Client: My target is YhcF, a DNA-binding transcriptional regulator of the GntR family from Bacillota. The site is a mostly helical surface bordered by loops.

The target sequence is: MIKDIPIYLQISRYIENEILQGHLKAEDQVPSMNDFSRIMQVNPATAGKGLNALVDQGILFKKRGLGMFVSEEALAIIRQERKKRFMHTLLPEFILEAQQLDISMTELEQMIKEEYHAKND

My starting minibinder, 65 residues long, is: NATEGMTPEERREALDRAVAIAREFYAAKQRGEPITDEAVEEQAAGLVPYARKRFLILIRFIRAQ

Predicted starting complex, target first:
Amino acid sequence: MIKDIPIYLQISRYIENEILQGHLKAEDQVPSMNDFSRIMQVNPATAGKGLNALVDQGILFKKRGLGMFVSEEALAIIRQERKKRFMHTLLPEFILEAQQLDISMTELEQMIKEEYHAKND
Amino acid sequence: NATEGMTPEERREALDRAVAIAREFYAAKQRGEPITDEAVEEQAAGLVPYARKRFLILIRFIRAQ
């Protein structure tokens, strides 16, 4: 659940998820730091930290006087970063847990196939 | 065009209204009241198209809290 992480990360993750799900597309304007601050009653600088991190990564860009917008490269950048996290964090943790539970490689392969194909039916 | 025929001030005011309504949903959620699809759609229909997208994005954020 995202509410257990710092507010600025909650905002960053939320914007990324909206882009991944297609609710925000290239050139769309995202909610401002003041919008998030007003809704959550937090310091605008805290909300701004989350949005500015996305600008620094090239996921968002600023238009002077108008706000922040989704870049053409946003989806590709987010997918690349999420794939890196998958490979360097999620996969190792998954494998360690499987080994601790004595799940064989053969069983693990079958479990992965079934879950992956369930998403393709 | 979502901004067609709107001045910068009109766009700002429309977004401020959307945020104010979204804040009311947040406050209601904090009191334990459910956010119903019917209530969200009713409020969204009352917003100019330019602000409606911003409102729905904020509602999804609020529901995730």
């Amino acid at each position: 659940m995202i509410k257990d992480i710092p507010i600025y990360l909650q905002i960053s993750r939320y914007i990324e998820n909206e882009i991944l799900q297609g609710h925000l597309k290239a050139e769309d304007q995202v909610p401002s730091m003041n919008d998030f601050s007003r809704i959550m009653q937090v310091n605008p600088a805290t909300a701004g930290k989350g949005l500015n991190a996305l600008v620094d990564q090239g996921i968002l860009f600023k238009k002077r006087g108008l706000g922040m917008f989704v870049s053409e490269e946003a989806l590709a950048i987010i997918r690349q970063e999420r794939k890196k996290r998958f490979m360097h964090t999620l996969l190792p943790e998954f494998i360690l847990e499987a080994q601790q539970l004595d799940i064989s490689m053969t069983e693990l392969e079958q479990m992965i196939k079934e879950e992956y194909h369930a998403k393709n039916d | 065009n979502a901004t067609e025929g709107m001045t910068p001030e009109e766009r700002r005011e429309a977004l401020d209204r959307a945020v104010a309504i979204a804040r009311e949903f947040y406050a209601a959620k904090q009191r334990g009241e459910p956010i119903t699809d019917e209530a969200v759609e009713e409020q969204a229909a009352g917003l100019v198209p330019y602000a409606r997208k911003r409102f729905l994005i904020l509602i999804r954020f609020i529901r995730a809290q």

How do they meet?

Consultant: The binder's first and third helices cover a hydrophobic patch that includes target Tyr14, Pro31, Phe36, Ile39 and Met40. Around it lie charged target residues such as Glu18, Asp28, Asp35 and Arg38. Every structure and outcome here comes from computed predictions of the interface, not from measurement.

Client: The first trial gives the binder tyrosine in place of Val19 and glycine in place of Arg23. What happens?

Consultant: It ranks worse, so the starting design remains the running best. In the first helix, Val19 rests against target Asp35, Arg38 and Ile39, while Arg23 touches target Ile39 and hydrogen-bonds to Gln41. The variant has no reliably modelled placement, so crowding by tyrosine and helix loosening by glycine are only possibilities.

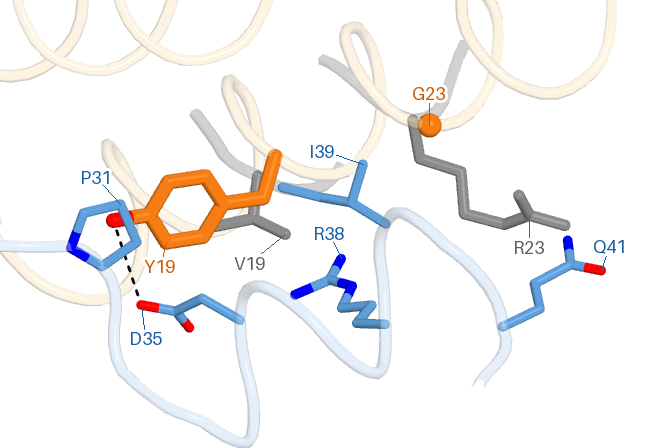
Tyrosine in place of Val19 and glycine in place of Arg23, with old side chains gray, new ones orange, and target residues including Ile39 and Gln41 blue. The close-ups each come from a single predicted structure, whose polar contacts are dashed; the text goes by what most predictions agree on, which may be fewer bonds.

Client: What about isoleucine in place of Arg60 and leucine in place of Phe61?

Consultant: That is a far poorer predicted binder. In the third helix, Arg60 forms a salt bridge with target Glu18 and a hydrogen bond with His23, and Phe61 nestles among target Ile11, Tyr14, Phe36 and Met40. The new arrangement is again uncertain, but losing both a charge pair and a well-packed ring is a likely cause.

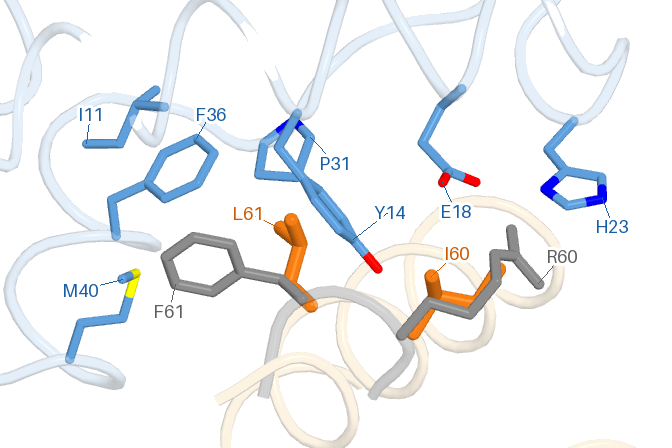
Isoleucine in place of Arg60 and leucine in place of Phe61, with target Tyr14, Glu18 and Phe36.

Client: And aspartate in place of Ala39, with methionine in place of Arg54?

Consultant: Predicted affinity is much higher, and both substitutions enter the running best. Arg54, in the third helix, makes polar bonds to target Gln29 and Asp35 and touches Pro31; methionine instead lies along target Gln29, Val30 and Pro31. Binder Arg12 now pairs with target Asp35, although like charges also approach: binder Arg12 to target Arg38, and binder Asp16 to target Asp35. Binder position 39, in the second helix, makes no lasting contact either way, so methionine is the likelier contributor, though it is not tested alone.

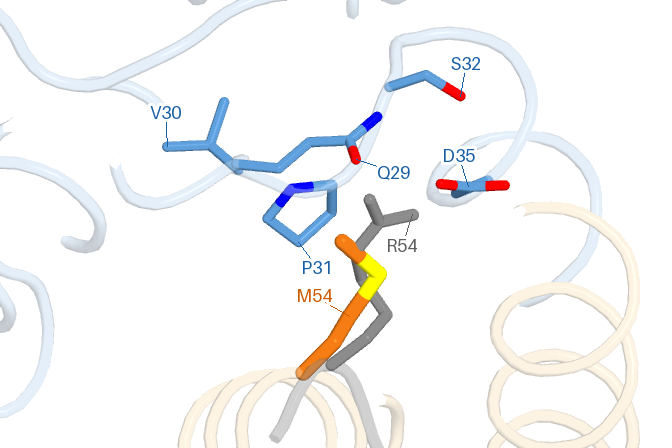
Methionine in place of Arg54, with target Gln29, Val30, Pro31 and Asp35.

Client: How does tryptophan in place of both Tyr26 and Phe61 fare?

Consultant: It ranks about the same and is not kept. Trp26 covers target Ile39 and Met40 as tyrosine does, and Trp61 retains the phenylalanine's contacts while reaching target Ile7. Both places seem to have room for a larger ring, with no net benefit.

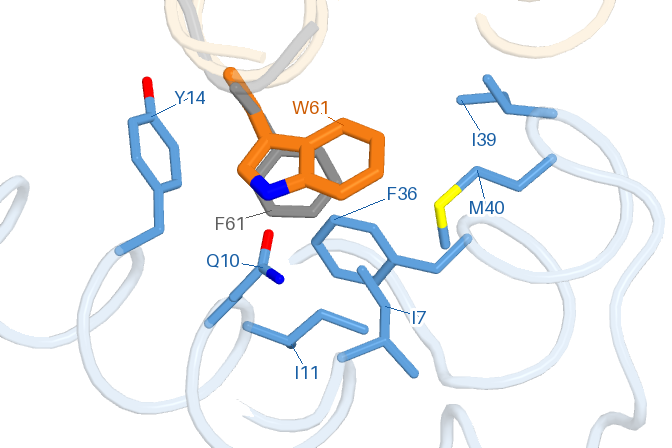
Tryptophan in place of Phe61, with target Ile7, Tyr14 and Phe36.

Client: What of isoleucine in place of Pro8 and valine in place of Ala27?

Consultant: This design outperforms the running best in silico and replaces it. Both positions are in the first helix. Pro8 has no stable partner, whereas isoleucine reaches Leu66 on a target strand, plausibly extending the hydrophobic interface. Position 27 stays clear of the target, though an indirect contribution is possible.

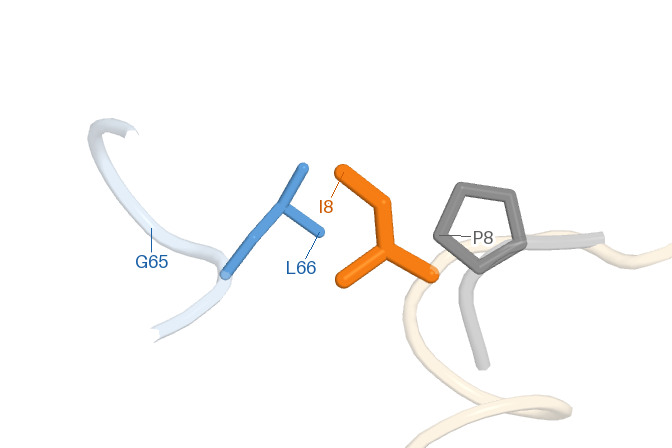
Isoleucine in place of Pro8, with target Gly65 and Leu66.

Client: Next is glycine in place of Leu15, with arginine in place of Met54.

Consultant: The pair is predicted to impair binding greatly. Arginine trades methionine's packing for a salt bridge to target Asp35, while binder Arg12 loses that partner and Ile8 leaves target Leu66. Leu15 only grazes target Gln29, but glycine, which makes no contact, may also weaken the helix.

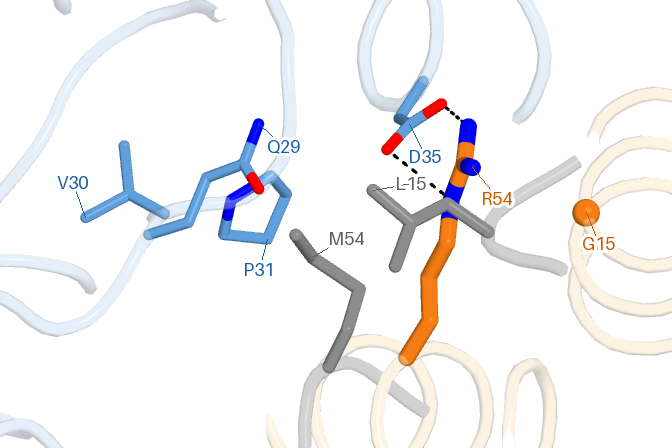
Glycine in place of Leu15 and arginine in place of Met54, with target Gln29 and Asp35.

Client: And phenylalanine in place of Arg12, with glycine in place of Lys53?

Consultant: It ranks far worse. Two salt bridges disappear, from Arg12 to target Asp35 and from Lys53 to target Asp28. Phenylalanine finds target Leu66, but glycine contacts nothing, and binder Ala22 comes off target Ile39. The new hydrophobic contact apparently cannot cover those losses.

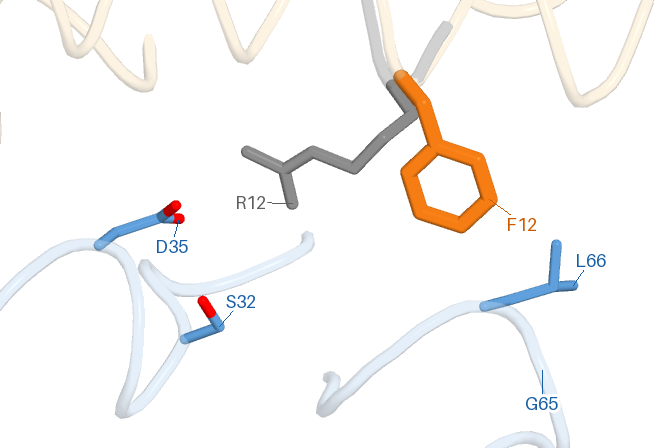
Phenylalanine in place of Arg12, with target Asp35 and Leu66.

Client: What follows from valine in place of Asp16 and tyrosine in place of Met54?

Consultant: Predicted affinity is much lower. Tyrosine keeps methionine's partners and adds hydrogen bonds to target Asp35 and the Ser32 backbone. However, valine gives up Asp16's salt bridge to target Arg38, and binder Arg12 and Ala22 lose their contacts. The third helix may be gaining contacts at the expense of the first.

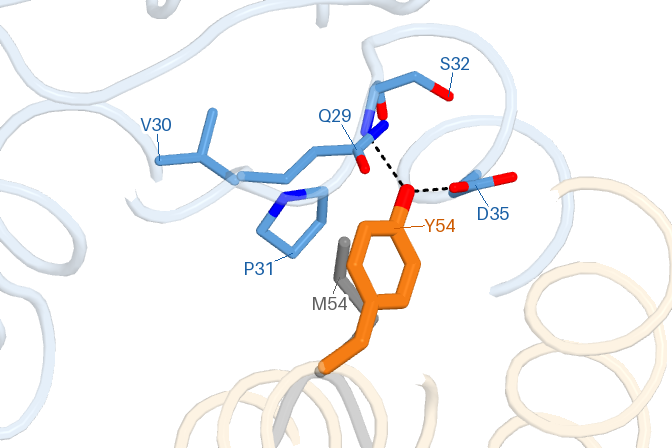
Tyrosine in place of Met54, with target Pro31, Ser32 and Asp35.

Client: How about proline in place of Ile8 and arginine in place of Met54?

Consultant: Restoring these starting residues gives a far poorer predicted binder. Proline loses the contact with target Leu66. Arginine resumes its bonds to target Gln29 and Asp35, and binder Arg12 again loses its salt bridge, suggesting that the two arginines compete for one carboxylate.

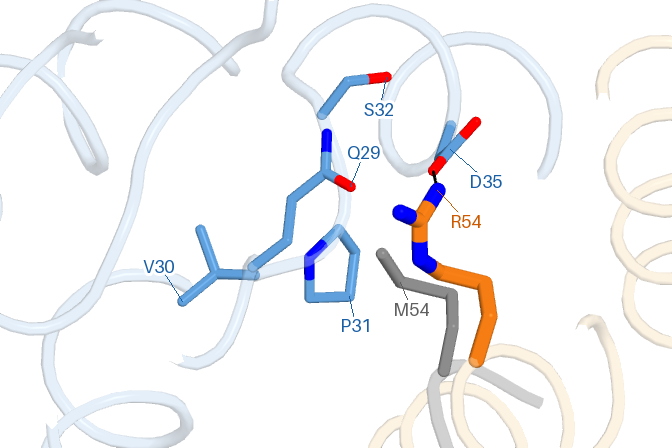
Arginine in place of Met54, with target Gln29, Pro31 and Asp35.

Client: What happens with glutamate in place of Asp16 and tyrosine in place of Phe61?

Consultant: The design ranks far worse. Glutamate keeps the charge but loses the salt bridge to target Arg38, and binder Arg12 parts from target Asp35. Tyrosine keeps most of the phenylalanine's partners but no longer meets target Ile11. The longer acid may misalign the charge pairs, or the hydroxyl may sit badly in a hydrophobic pocket.

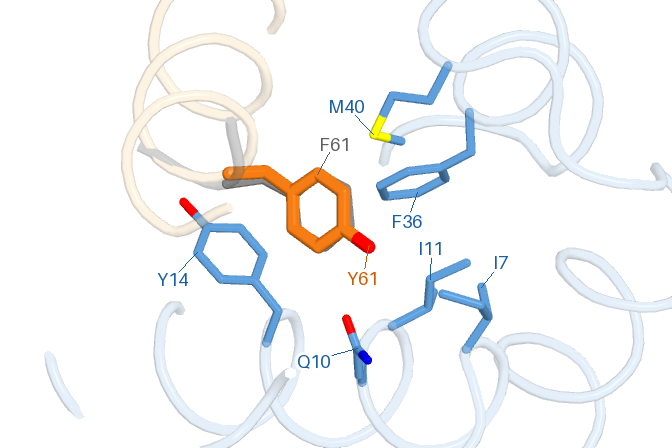
Tyrosine in place of Phe61, with target Ile11, Tyr14, Phe36 and Met40.

Client: And alanine in place of Gln43, with arginine in place of Met54?

Consultant: It underperforms by a wide margin in silico. Position 43, in the second helix, has no persistent target contact before or after. Arg54 again takes target Asp35, while binder Arg12 and Ile8 lose their partners. Several pairings now point to methionine suiting this spot better than arginine, though each includes another substitution.

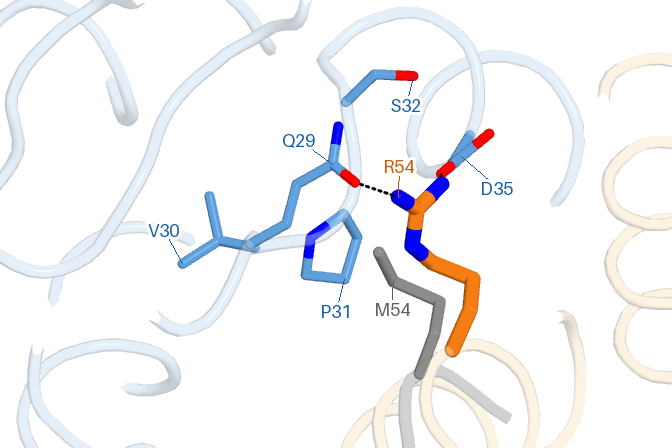
Arginine in place of Met54, with target Gln29, Val30 and Asp35.

Client: What about lysine in place of Arg12 and alanine in place of Asp39?

Consultant: Predicted affinity is lower. Lysine is also positive, yet it does not hold the salt bridge to target Asp35, perhaps because it lacks arginine's reach and broad hydrogen-bonding head. Binder position 39 still has no lasting contact, so any cost of losing that aspartate would be indirect.

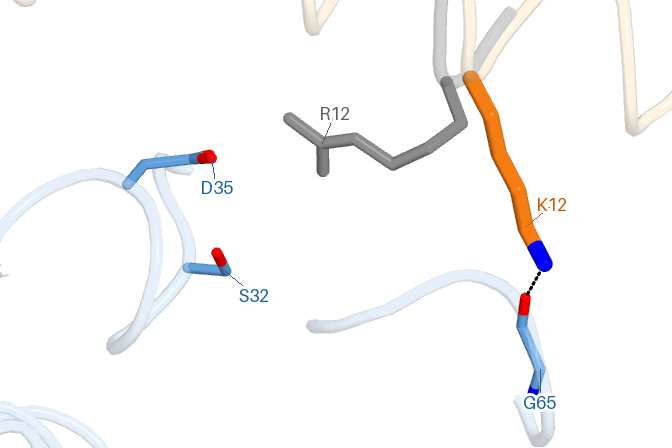
Lysine in place of Arg12, with target Ser32, Asp35 and Gly65.

Client: How does tyrosine in place of Arg12 do, alongside serine in place of Lys53?

Consultant: They are predicted to impair binding severely. Tyrosine hydrogen-bonds to the backbone of target Gly65 instead of pairing with Asp35, and serine loses lysine's hold on target Asp28. As with phenylalanine and glycine, neutral side chains seem unable to replace these two salt bridges.

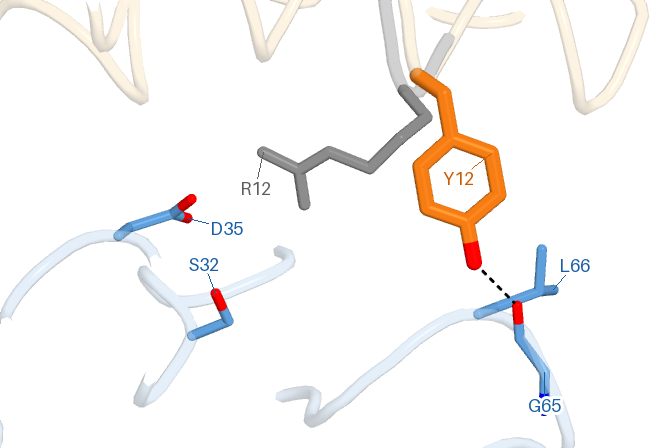
Tyrosine in place of Arg12, with target Asp35, Gly65 and Leu66.

Client: And leucine in place of Tyr26, with threonine in place of Gln65?

Consultant: That is a much poorer predicted binder. Leucine still meets target Ile39 but misses Met40, and binder Ala22 and Arg23 both leave Ile39. At the binder's tail, threonine only brushes target Lys3 and Gln10, where glutamine hydrogen-bonds to Gln10. Both replacements may simply be too short.

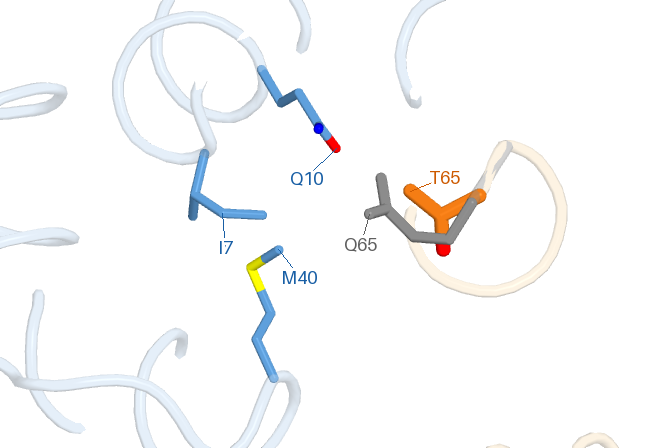
Threonine in place of Gln65, with target Ile7, Gln10 and Met40.

Client: What of alanine in place of Val19 and valine in place of Arg23?

Consultant: It ranks far worse. Alanine only skims target Asp35 and Arg38, and Val23 leans on target Arg38, giving up arginine's contacts with Ile39 and Gln41. Binder Ala22 also leaves target Ile39. Although binder Phe61 now touches that residue, the first helix's cover over it appears hard to replace.

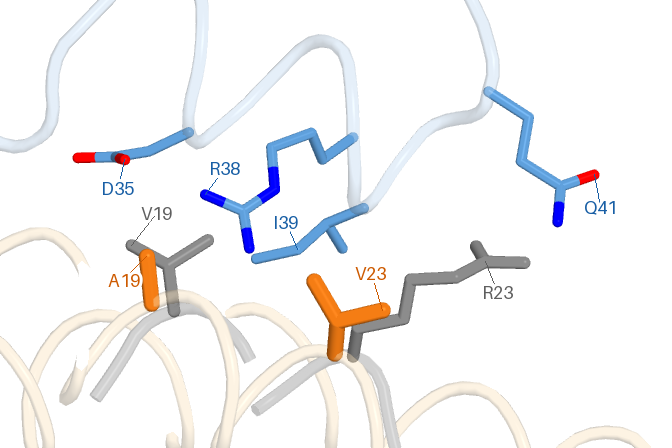
Alanine in place of Val19 and valine in place of Arg23, with target Arg38, Ile39 and Gln41.

Client: How about isoleucine in place of Leu15 and serine in place of Arg23?

Consultant: The pair underperforms in silico. Position 15 merely shifts its faint contact from target Gln29 to Asp35. Serine still touches target Ile39 but loses arginine's hydrogen bond to that backbone and its contact with Gln41. Those losses, along with the broken bridge from binder Arg12 to target Asp35, could explain the drop.

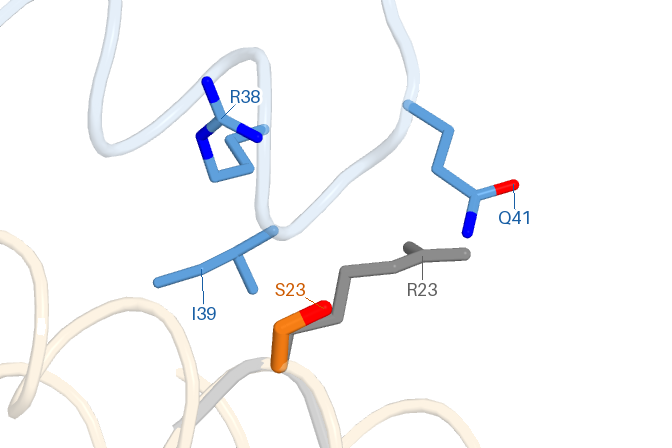
Serine in place of Arg23, with target Arg38, Ile39 and Gln41.

Client: Next is alanine in place of Asp16, with lysine in place of Arg23.

Consultant: Predicted affinity is far lower. Alanine cannot pair with target Arg38, and binder Arg12 turns from target Asp35 to the Gly65 backbone. Lysine lies against target Arg38 and Ile39 without arginine's backbone hydrogen bond. Asp16 may help organize the charge pairs, and positive charge alone may not suffice at position 23.

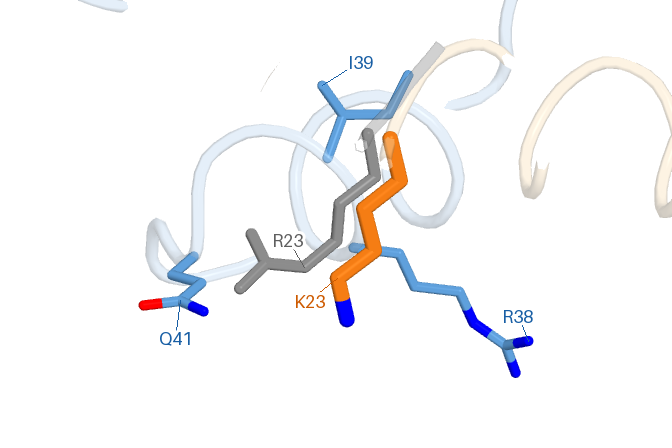
Lysine in place of Arg23, with target Arg38, Ile39 and Gln41.

Client: And leucine in place of Asp16, with asparagine in place of Tyr26?

Consultant: This is predicted to impair binding greatly. Leucine only grazes target Arg38, and the bridge from binder Arg12 is gone again. Asparagine touches target Ile39 and hydrogen-bonds to its backbone but loses Met40. The new bond seems a poor exchange for ring packing and charge pairing.

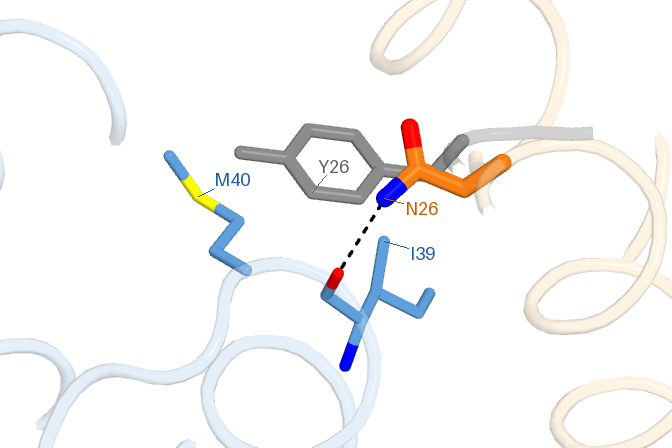
Asparagine in place of Tyr26, with target Ile39 and Met40.

Client: What follows from phenylalanine in place of Tyr26 and glutamate in place of Leu58?

Consultant: Predicted affinity is essentially unchanged, and the running best stays. Phenylalanine covers target Ile39 and Met40, suggesting that tyrosine's hydroxyl is dispensable. In the third helix, glutamate keeps leucine's contacts with target Pro31 and Ile39, presumably through its carbon chain, though its charge lies near target Asp35.

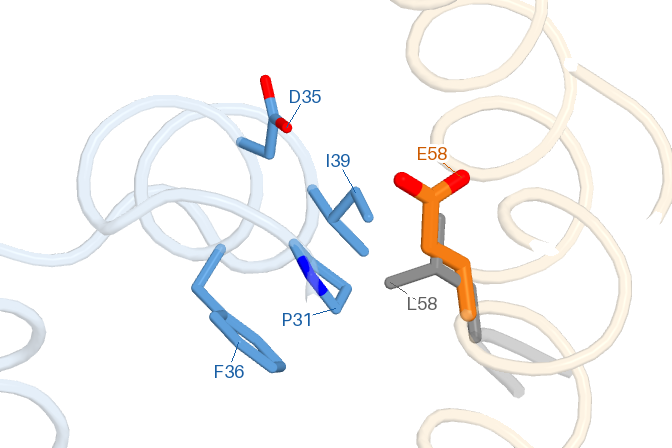
Glutamate in place of Leu58, with target Pro31, Asp35 and Ile39.

Client: Which design is best overall?

Consultant: The one carrying Ile8, Val27, Asp39 and Met54. It ranks far better than the start, and its interface is predicted with confidence.

Its sequence is: NATEGMTIEERREALDRAVAIAREFYVAKQRGEPITDEDVEEQAAGLVPYARKMFLILIRFIRAQ

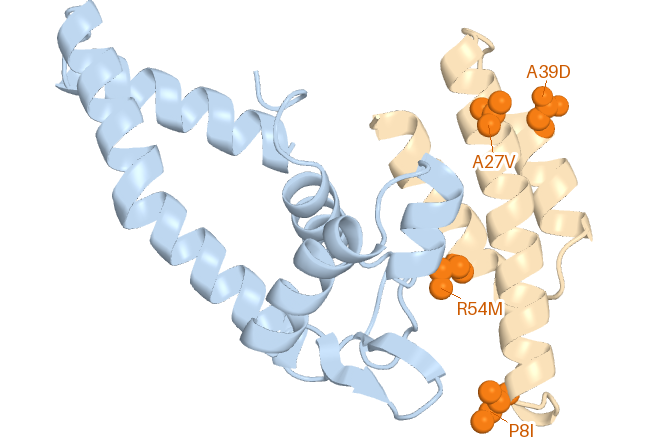
The whole final complex, with the target pale blue, the binder pale orange, and side chains that differ from the start as orange spheres.

Client: So what does this target want from a binder?

Consultant: The predictions favor a hydrophobic center. That means phenylalanine or tryptophan at binder position 61 against target Ile11, Tyr14 and Phe36, an aromatic ring at 26 over target Ile39 and Met40, and methionine at 54 along target Val30 and Pro31. Binder Val19, Ala22, Ile57 and Ile62 complete the packing, Ile8 extends it to target Leu66, and position 58 appears more tolerant.

Around the rim, they favor matched polar partners: binder Arg12 with target Asp35, Asp16 with target Arg38, Lys53 with target Asp28, Arg60 with target Glu18, and Arg23 with the backbone of target Ile39. They disfavor arginine or tyrosine at 54, leucine or tyrosine at 61, leucine or asparagine at 26, and even charge-preserving swaps at 12, 16 and 23. Because the substitutions come in pairs, each preference remains an inference.